# Stepwise substitutions in a nanobody against a Bacteroidaceae leucine-rich repeat protein

The target is a leucine-rich repeat domain-containing protein from Bacteroidaceae.

Target sequence: MKNSKENNNRMNTSIDLSRSETELCSNAFYGNKTVEKVILPDYADTVPANLFKGCINLKEVTLPMDPDIGEAAFEGCKSLTDIHISFYVGSIATNAFRGCRENIRFHADSSGINPKTLKQHIEKELGHSIELYDISGNLVVSTD

Starting nanobody, numbered sequentially along the chain: EVQLVESGGGLVQAGGSLRLSCVASGIIIGNDVLAWYRQPPGNERDWVATIFKSKTYYADSVKGRFTVSRDNAKNTLYLQMNSLEPEDTATYYCWDLQYRIWGQGTLVTVSS

All structures and outcomes here come from computed predictions, not from measurements.

## Step 1: T50I/F52V/K53H

Each step modifies the reference, the best design so far, which for now is the starting nanobody. In its CDR2, Thr50 rests on target Phe87 and hydrogen-bonds to the target's Gly112 backbone. Binder Phe52 lies against target Tyr43, Met65, Asp66 and Phe87, while binder Lys53 hydrogen-bonds to the Tyr43 backbone and forms a salt bridge with target Asp45.

With T50I/F52V/K53H, predicted association is strongly disfavored relative to the reference. No reliable pose emerges. A hydroxyl, an aromatic ring and a dependable positive charge disappear together, and any of these losses could matter.

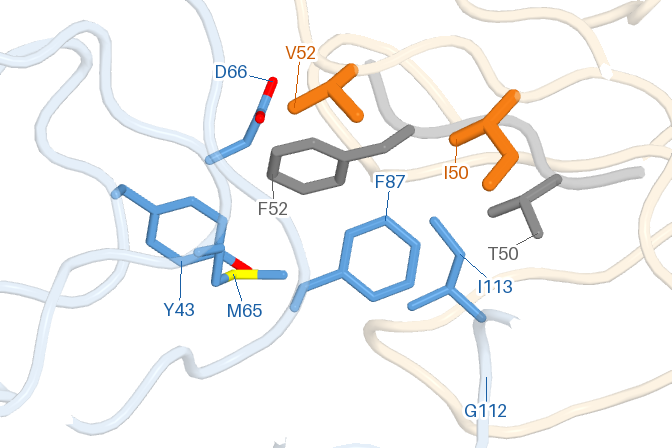
F52V and T50I near target Tyr43, Met65, Phe87 and Gly112, with old side chains in gray, new ones in orange and target residues in blue. In every panel, a dashed line is a polar contact in that particular model; a bond that most other predictions lack is treated as absent in the text.

## Step 2: V33T

Binder Val33, in CDR1, sits against target Phe87.

V33T appears detrimental to predicted binding. Threonine has nearly the same shape and keeps the contact, so the likely cost is replacing a methyl with a hydroxyl beside a nonpolar ring.

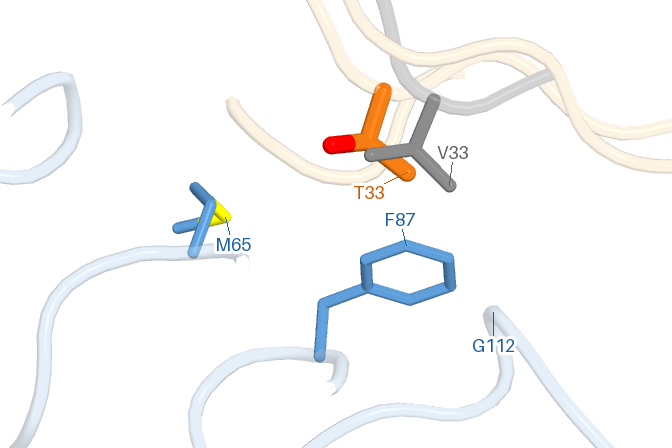
V33T beside target Met65, Phe87 and Gly112.

## Step 3: D32N/A35D/Y57F

In the binder's CDR1, Asp32 grazes target Tyr43 and Ala35 grazes target Gly112. Binder Tyr57, in CDR2, hydrogen-bonds to target Asp66 and lies against target Phe87, Tyr88 and Ile113.

The computed result for D32N/A35D/Y57F is a large loss in affinity, and the complex cannot be modelled with confidence. Phenylalanine lacks the hydroxyl for the Asp66 bond, and aspartate at 35 may bury a charge, but these effects cannot be separated.

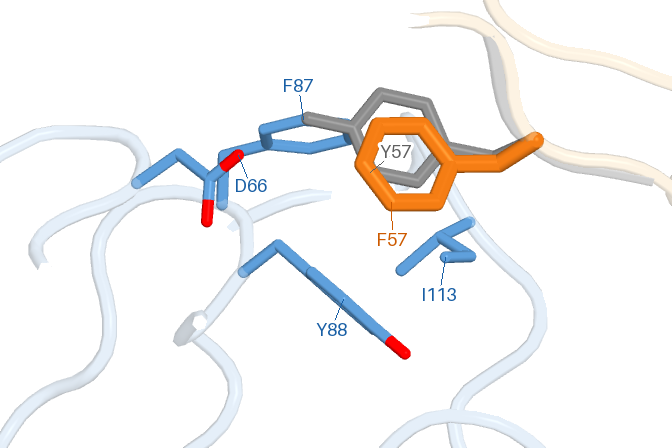
Y57F laid onto the reference pose, with target Asp66, Phe87, Tyr88 and Ile113.

## Step 4: V33A/Y57F/L97N

Binder Val33 and Tyr57 both touch target Phe87, and Tyr57 also bonds to target Asp66. Binder Leu97, in CDR3, contacts target Met65 and Ser110.

There is reason to expect that V33A/Y57F/L97N makes binding much weaker. No dependable pose results. Nonpolar surface is lost at 33 and 97, which could loosen the packing. Y57F recurs here, but always in company, so its own cost is unknown.

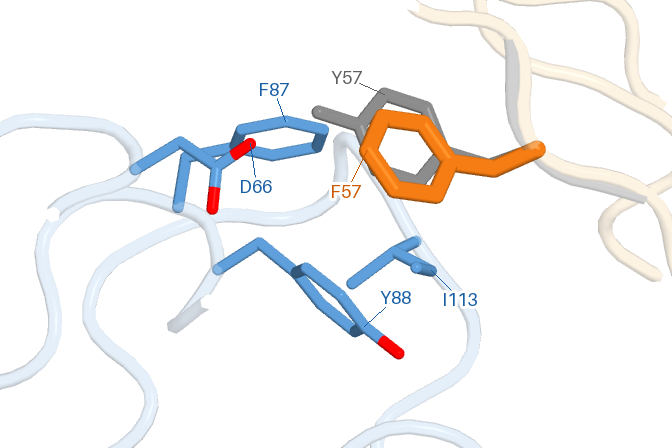
Y57F overlaid on the reference pose beside target Asp66, Phe87, Tyr88 and Ile113.

## Step 5: A35I/F52P

Binder Ala35 only brushes target Gly112, whereas binder Phe52 spans target Tyr43, Met65, Asp66 and Phe87.

For the binder carrying A35I/F52P, modelled association is far less favorable than for the reference, and its placement is uncertain. Proline removes the broad ring and constrains the CDR2 backbone, while isoleucine may crowd position 35.

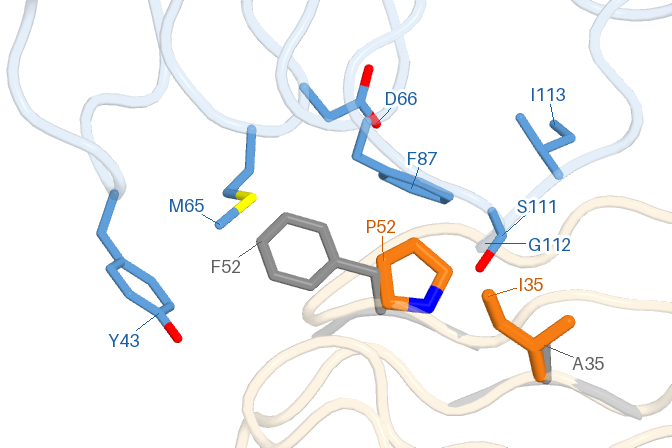
F52P and A35I laid onto the reference pose, near target Tyr43, Met65, Phe87 and Gly112.

## Step 6: V33A/R100S

Binder Val33 rests on target Phe87. Binder Arg100, in CDR3, makes only glancing contact with target Asp109 and Ile135.

V33A/R100S is predicted to be detrimental to binding. Ala33 loses Phe87 and merely grazes target Met65, and Ser100 has no lasting partner, although binder Gln98 gains packing against target Tyr43. The lost Phe87 contact is a plausible cause, but V33A is not tested alone.

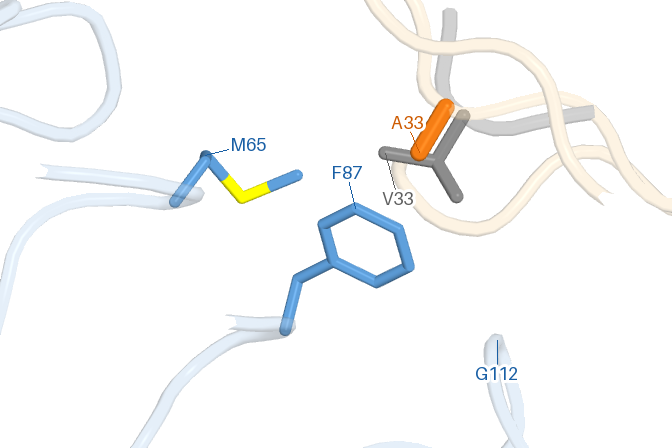
V33A with target Met65, Phe87 and Gly112.

## Step 7: K55F/L97S

Binder Lys55, in CDR2, forms a salt bridge with target Asp66, and binder Leu97 lies against target Met65 and Ser110.

Assessed against the target, K55F/L97S shows a large predicted drop in affinity. It yields no trustworthy pose. Phenylalanine cannot pair with a carboxylate, and serine offers little nonpolar surface to methionine, so both may contribute.

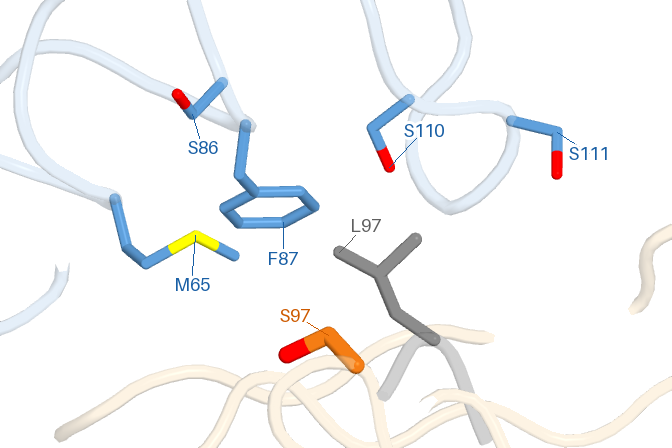
L97S near target Met65, Phe87 and Ser110.

## Step 8: V33S/Y57R/Q98H

Binder Val33 touches target Phe87, and binder Tyr57 engages target Asp66, Phe87, Tyr88 and Ile113. Binder Gln98, in CDR3, hydrogen-bonds to target Tyr43.

V33S/Y57R/Q98H is expected to make binding far weaker, and no convincing complex is found. Arginine could in principle pair with Asp66, but it and Ser33 probably make poor partners for the nonpolar patch around Phe87. The share due to His98 is unknown.

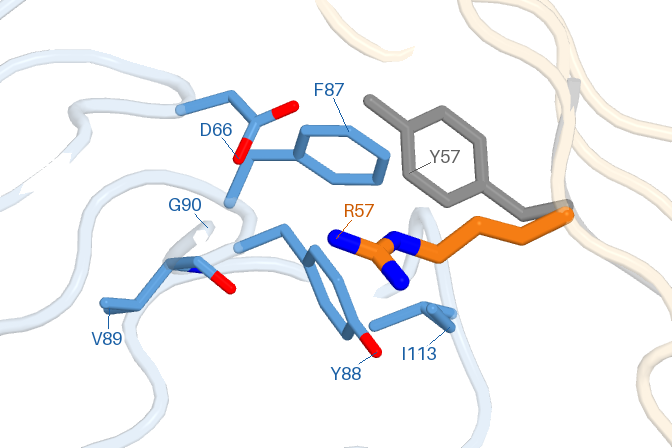
Y57R placed on the reference pose, with target Asp66, Phe87, Tyr88 and Ile113.

## Step 9: F52N/R100Q

Binder Phe52 covers target Tyr43, Met65, Asp66 and Phe87, while binder Arg100 skims target Asp109 and Ile135.

With F52N/R100Q, computed association is heavily disfavored relative to the reference. The pose is unreliable. Since Arg100 makes so little contact, trading the ring at 52 for a small polar amide is the likelier cause.

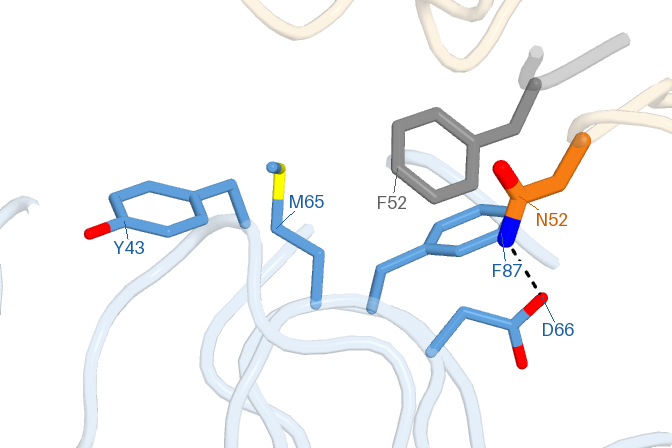
F52N among target Tyr43, Met65, Asp66 and Phe87.

## Step 10: V33L

Binder Val33 has target Phe87 as its packing partner.

V33L appears to harm predicted binding. Leucine keeps Phe87 and reaches target Met65, and binder Trp47 gains contact with target Gly112. However, binder Tyr57 loses target Ile113 and binder Leu97 loses target Ser110. The larger side chain seems to displace its neighbors, so position 33 probably selects for size as well as nonpolar character.

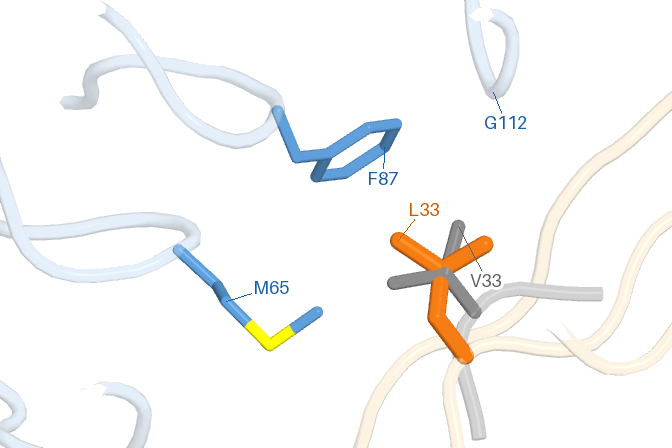
V33L next to target Met65, Phe87 and Gly112.

## Step 11: Q98E/R100K

Binder Gln98 hydrogen-bonds to target Tyr43, and binder Arg100 lightly touches target Asp109 and Ile135.

The computed result for Q98E/R100K is a gain in affinity, and this variant becomes the reference. Glu98 keeps the Tyr43 bond and adds a salt bridge with target Arg19, though it also approaches the like charge of target Asp42. Lys100 makes no persistent contact. The new bridge may outweigh the repulsion, but neither substitution can be credited alone.

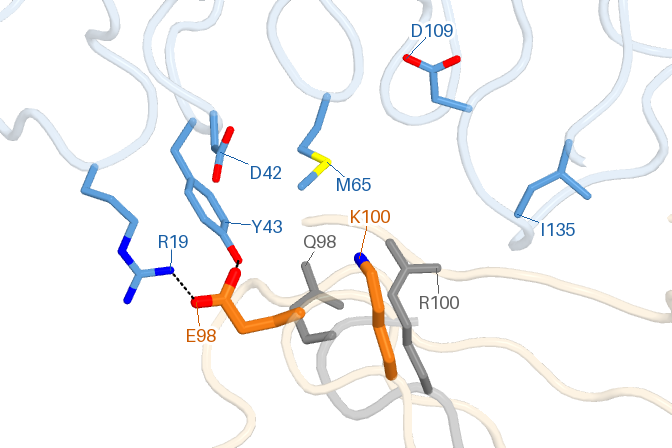
Q98E and R100K with target Arg19, Asp42, Tyr43, Asp109 and Ile135.

## Step 12: T50S

Binder Thr50 lies against target Phe87 and hydrogen-bonds to the backbone of target Gly112.

There is reason to expect that T50S makes binding stronger, and it is carried forward. Serine keeps both interactions, and the binder's framework Trp47 gains contact with target Thr117. Dropping a methyl while keeping the hydroxyl may let the surfaces settle closer.

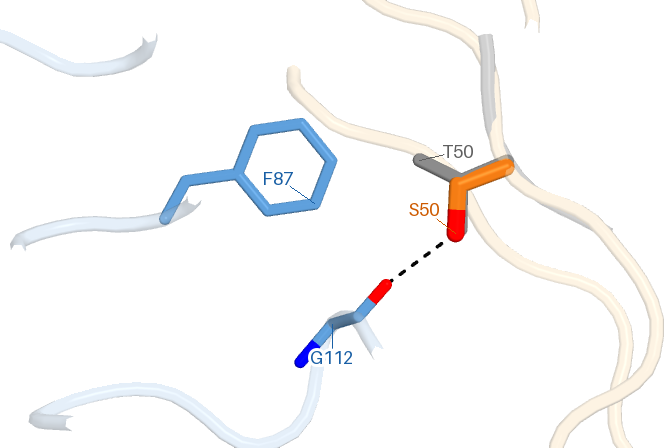
T50S between target Phe87 and Gly112.

## Step 13: K55T

Binder Lys55 pairs its positive charge with target Asp66.

For the binder carrying K55T, predicted association is disfavored relative to the reference. Short, neutral threonine finds no stable contact with the target. Because this substitution stands alone, it is good evidence that the salt bridge contributes.

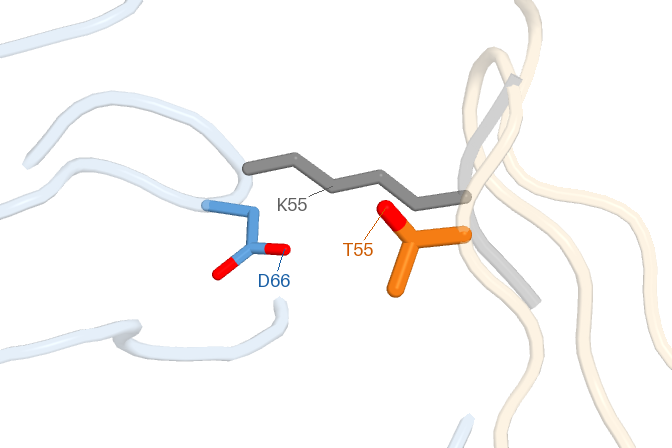
K55T and target Asp66.

## Step 14: N31D/S50L/Y57T

Binder Asn31, in CDR1, brushes target Tyr43. Binder Ser50 engages target Phe87 and the Gly112 backbone, and binder Tyr57 bonds to target Asp66 while contacting it and target Phe87, Tyr88 and Ile113.

N31D/S50L/Y57T appears highly detrimental to modelled binding. The pose shifts, and Asp31 has no regular partner. Leu50 keeps Phe87 but loses the backbone bond, while Thr57 keeps Asp66 and Tyr88 but gives up Phe87 and Ile113.

Elsewhere in the binder, Val33 moves from target Phe87 to Met65, framework Tyr37 switches its backbone bond from target Ser111 to Gly112, and Trp47 loses its bond to Gly112. Added bulk at 50 and reduced bulk at 57 may together spoil the fit.

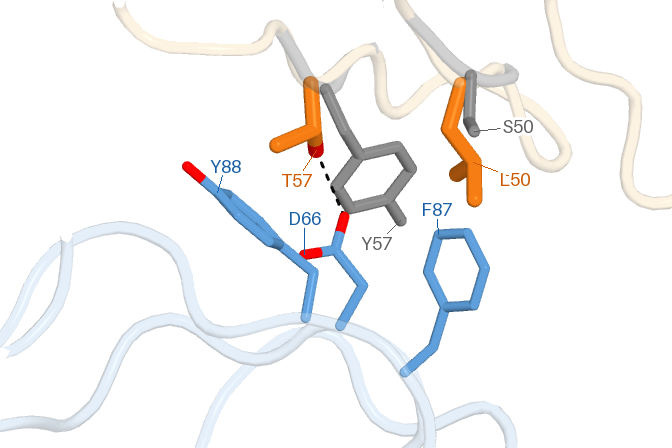
Y57T and S50L, with the old binder laid onto the new pose, near target Asp66, Phe87 and Tyr88.

## Step 15: V33M/K53H/W95T

Binder Val33 touches target Phe87. Binder Lys53 lies along target Tyr43, bonds to its backbone and pairs with target Asp45. Binder Trp95, in CDR3, grazes target Ser111 and Gly112.

Variant V33M/K53H/W95T shows a large predicted loss in affinity and has no well-defined pose. Methionine may crowd position 33, as leucine seemed to, and the shorter, mostly neutral histidine is unlikely to sustain the salt bridge. Removing the large Trp95 ring may add to the damage.

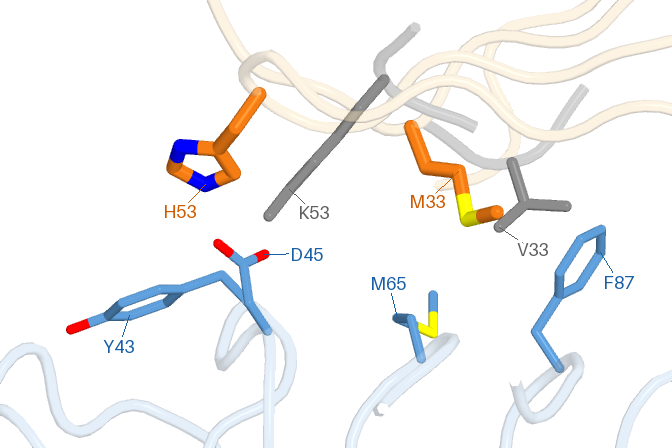
V33M and K53H near target Tyr43, Asp45, Met65 and Phe87.

## Step 16: F52P

In the current reference, binder Phe52 lies against target Tyr43, Met65 and Asp66.

F52P is expected to make binding much weaker. No credible pose is obtained, so proline is damaging even without the A35I of step 5. Backbone strain may contribute, but the variants with valine and asparagine here also fared badly, which points to the missing ring.

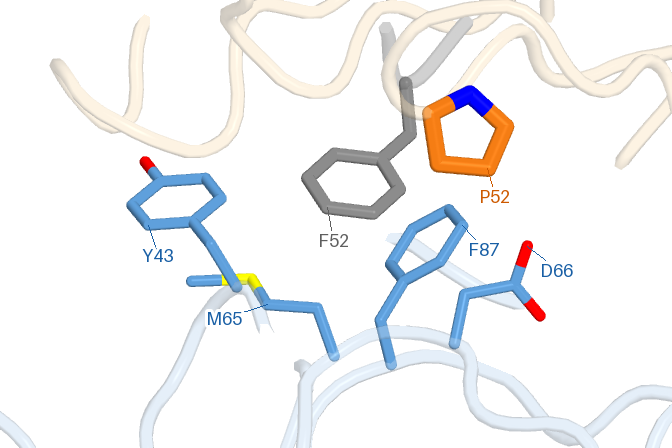
F52P with target Tyr43, Met65, Asp66 and Phe87.

## Step 17: D32H/F52Y/E98Q

Binder Asp32 grazes target Tyr43, as does binder Glu98, which in the current reference no longer shows its Arg19 salt bridge to the target. Binder Phe52 contacts target Tyr43, Met65 and Asp66.

With D32H/F52Y/E98Q, predicted association is favored over the reference, and all three are carried forward. His32 still only brushes Tyr43, and Tyr52 preserves the ring's contacts. The restored Gln98 hydrogen-bonds to Tyr43 and rests on Met65, while binder Asn31 now settles against Tyr43.

Removing two negative charges near a surface bearing target Asp42, Asp45 and Asp66 may help, though no substitution is isolated. Glutamate at 98 is evidently not required.

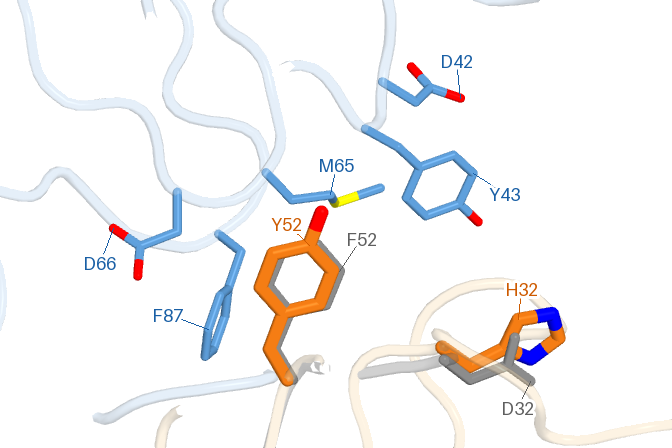
F52Y and D32H near target Asp42, Tyr43, Met65 and Asp66.

## Step 18: N31D/A35L

Binder Asn31 now rests on target Tyr43, and binder Ala35 just reaches target Gly112.

N31D/A35L appears very detrimental to predicted binding. Asp31 keeps Tyr43, Leu35 presses on Gly112, and binder Val33 gains target Met65. Yet binder Ser50 loses its bond to the Gly112 backbone, binder Tyr37 its packing on target Ser111, and binder Leu97 its contact with Met65. Leucine may wedge the surfaces apart, and the added negative charge could also cost something.

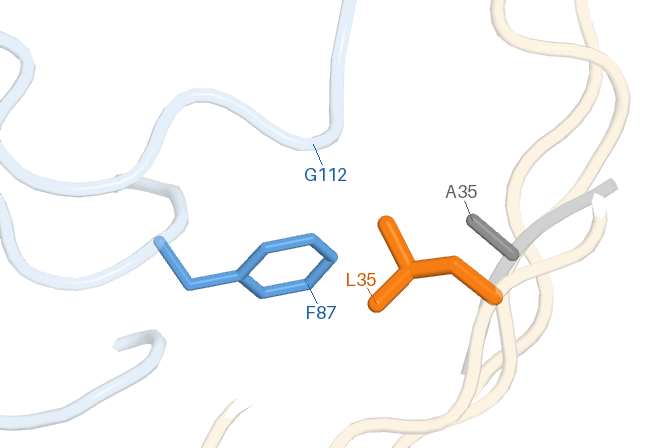
A35L beside target Phe87 and Gly112.

## The resulting design

The best design is that of step 17, which differs from the start by D32H/T50S/F52Y/R100K. Its interface is confidently modelled, and it is predicted to bind far better than the starting nanobody.

Final sequence: EVQLVESGGGLVQAGGSLRLSCVASGIIIGNHVLAWYRQPPGNERDWVASIYKSKTYYADSVKGRFTVSRDNAKNTLYLQMNSLEPEDTATYYCWDLQYKIWGQGTLVTVSS

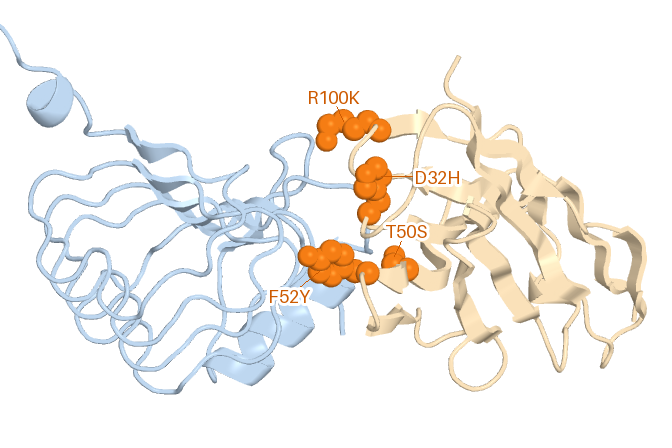
The whole final complex, with the target in pale blue, the binder in pale orange and side chains that differ from the start as orange spheres.

## What this target wants from a binder

The predictions favor a close fit to a mostly loop-built surface. Around target Phe87, that means a compact nonpolar valine at binder position 33, a small hydroxyl-bearing serine at 50, and tyrosine at 57, which also reaches target Asp66, Tyr88 and Ile113. Target Tyr43 and Met65 favor an aromatic ring at binder position 52, supported by Asn31, nonpolar Leu97 and hydrogen-bonding Gln98. Target Asp45 and Asp66 are matched by lysines at binder positions 53 and 55, with the more direct evidence for 55.

Binder Tyr37, Trp47 and Trp95 engage the target stretch from Ser111 to Asn114, and Trp47 also reaches Thr117. The two framework residues are never varied, so their importance is inferred from contacts alone.

The predictions disfavor losing the ring at 52, removing the charge at 55, and making 33 polar or larger. Combined substitutions also argue against bulk at 35 or 50, replacing Tyr57, and polar residues at 97. Extra contact at one position is of little use when it costs the neighboring residues theirs.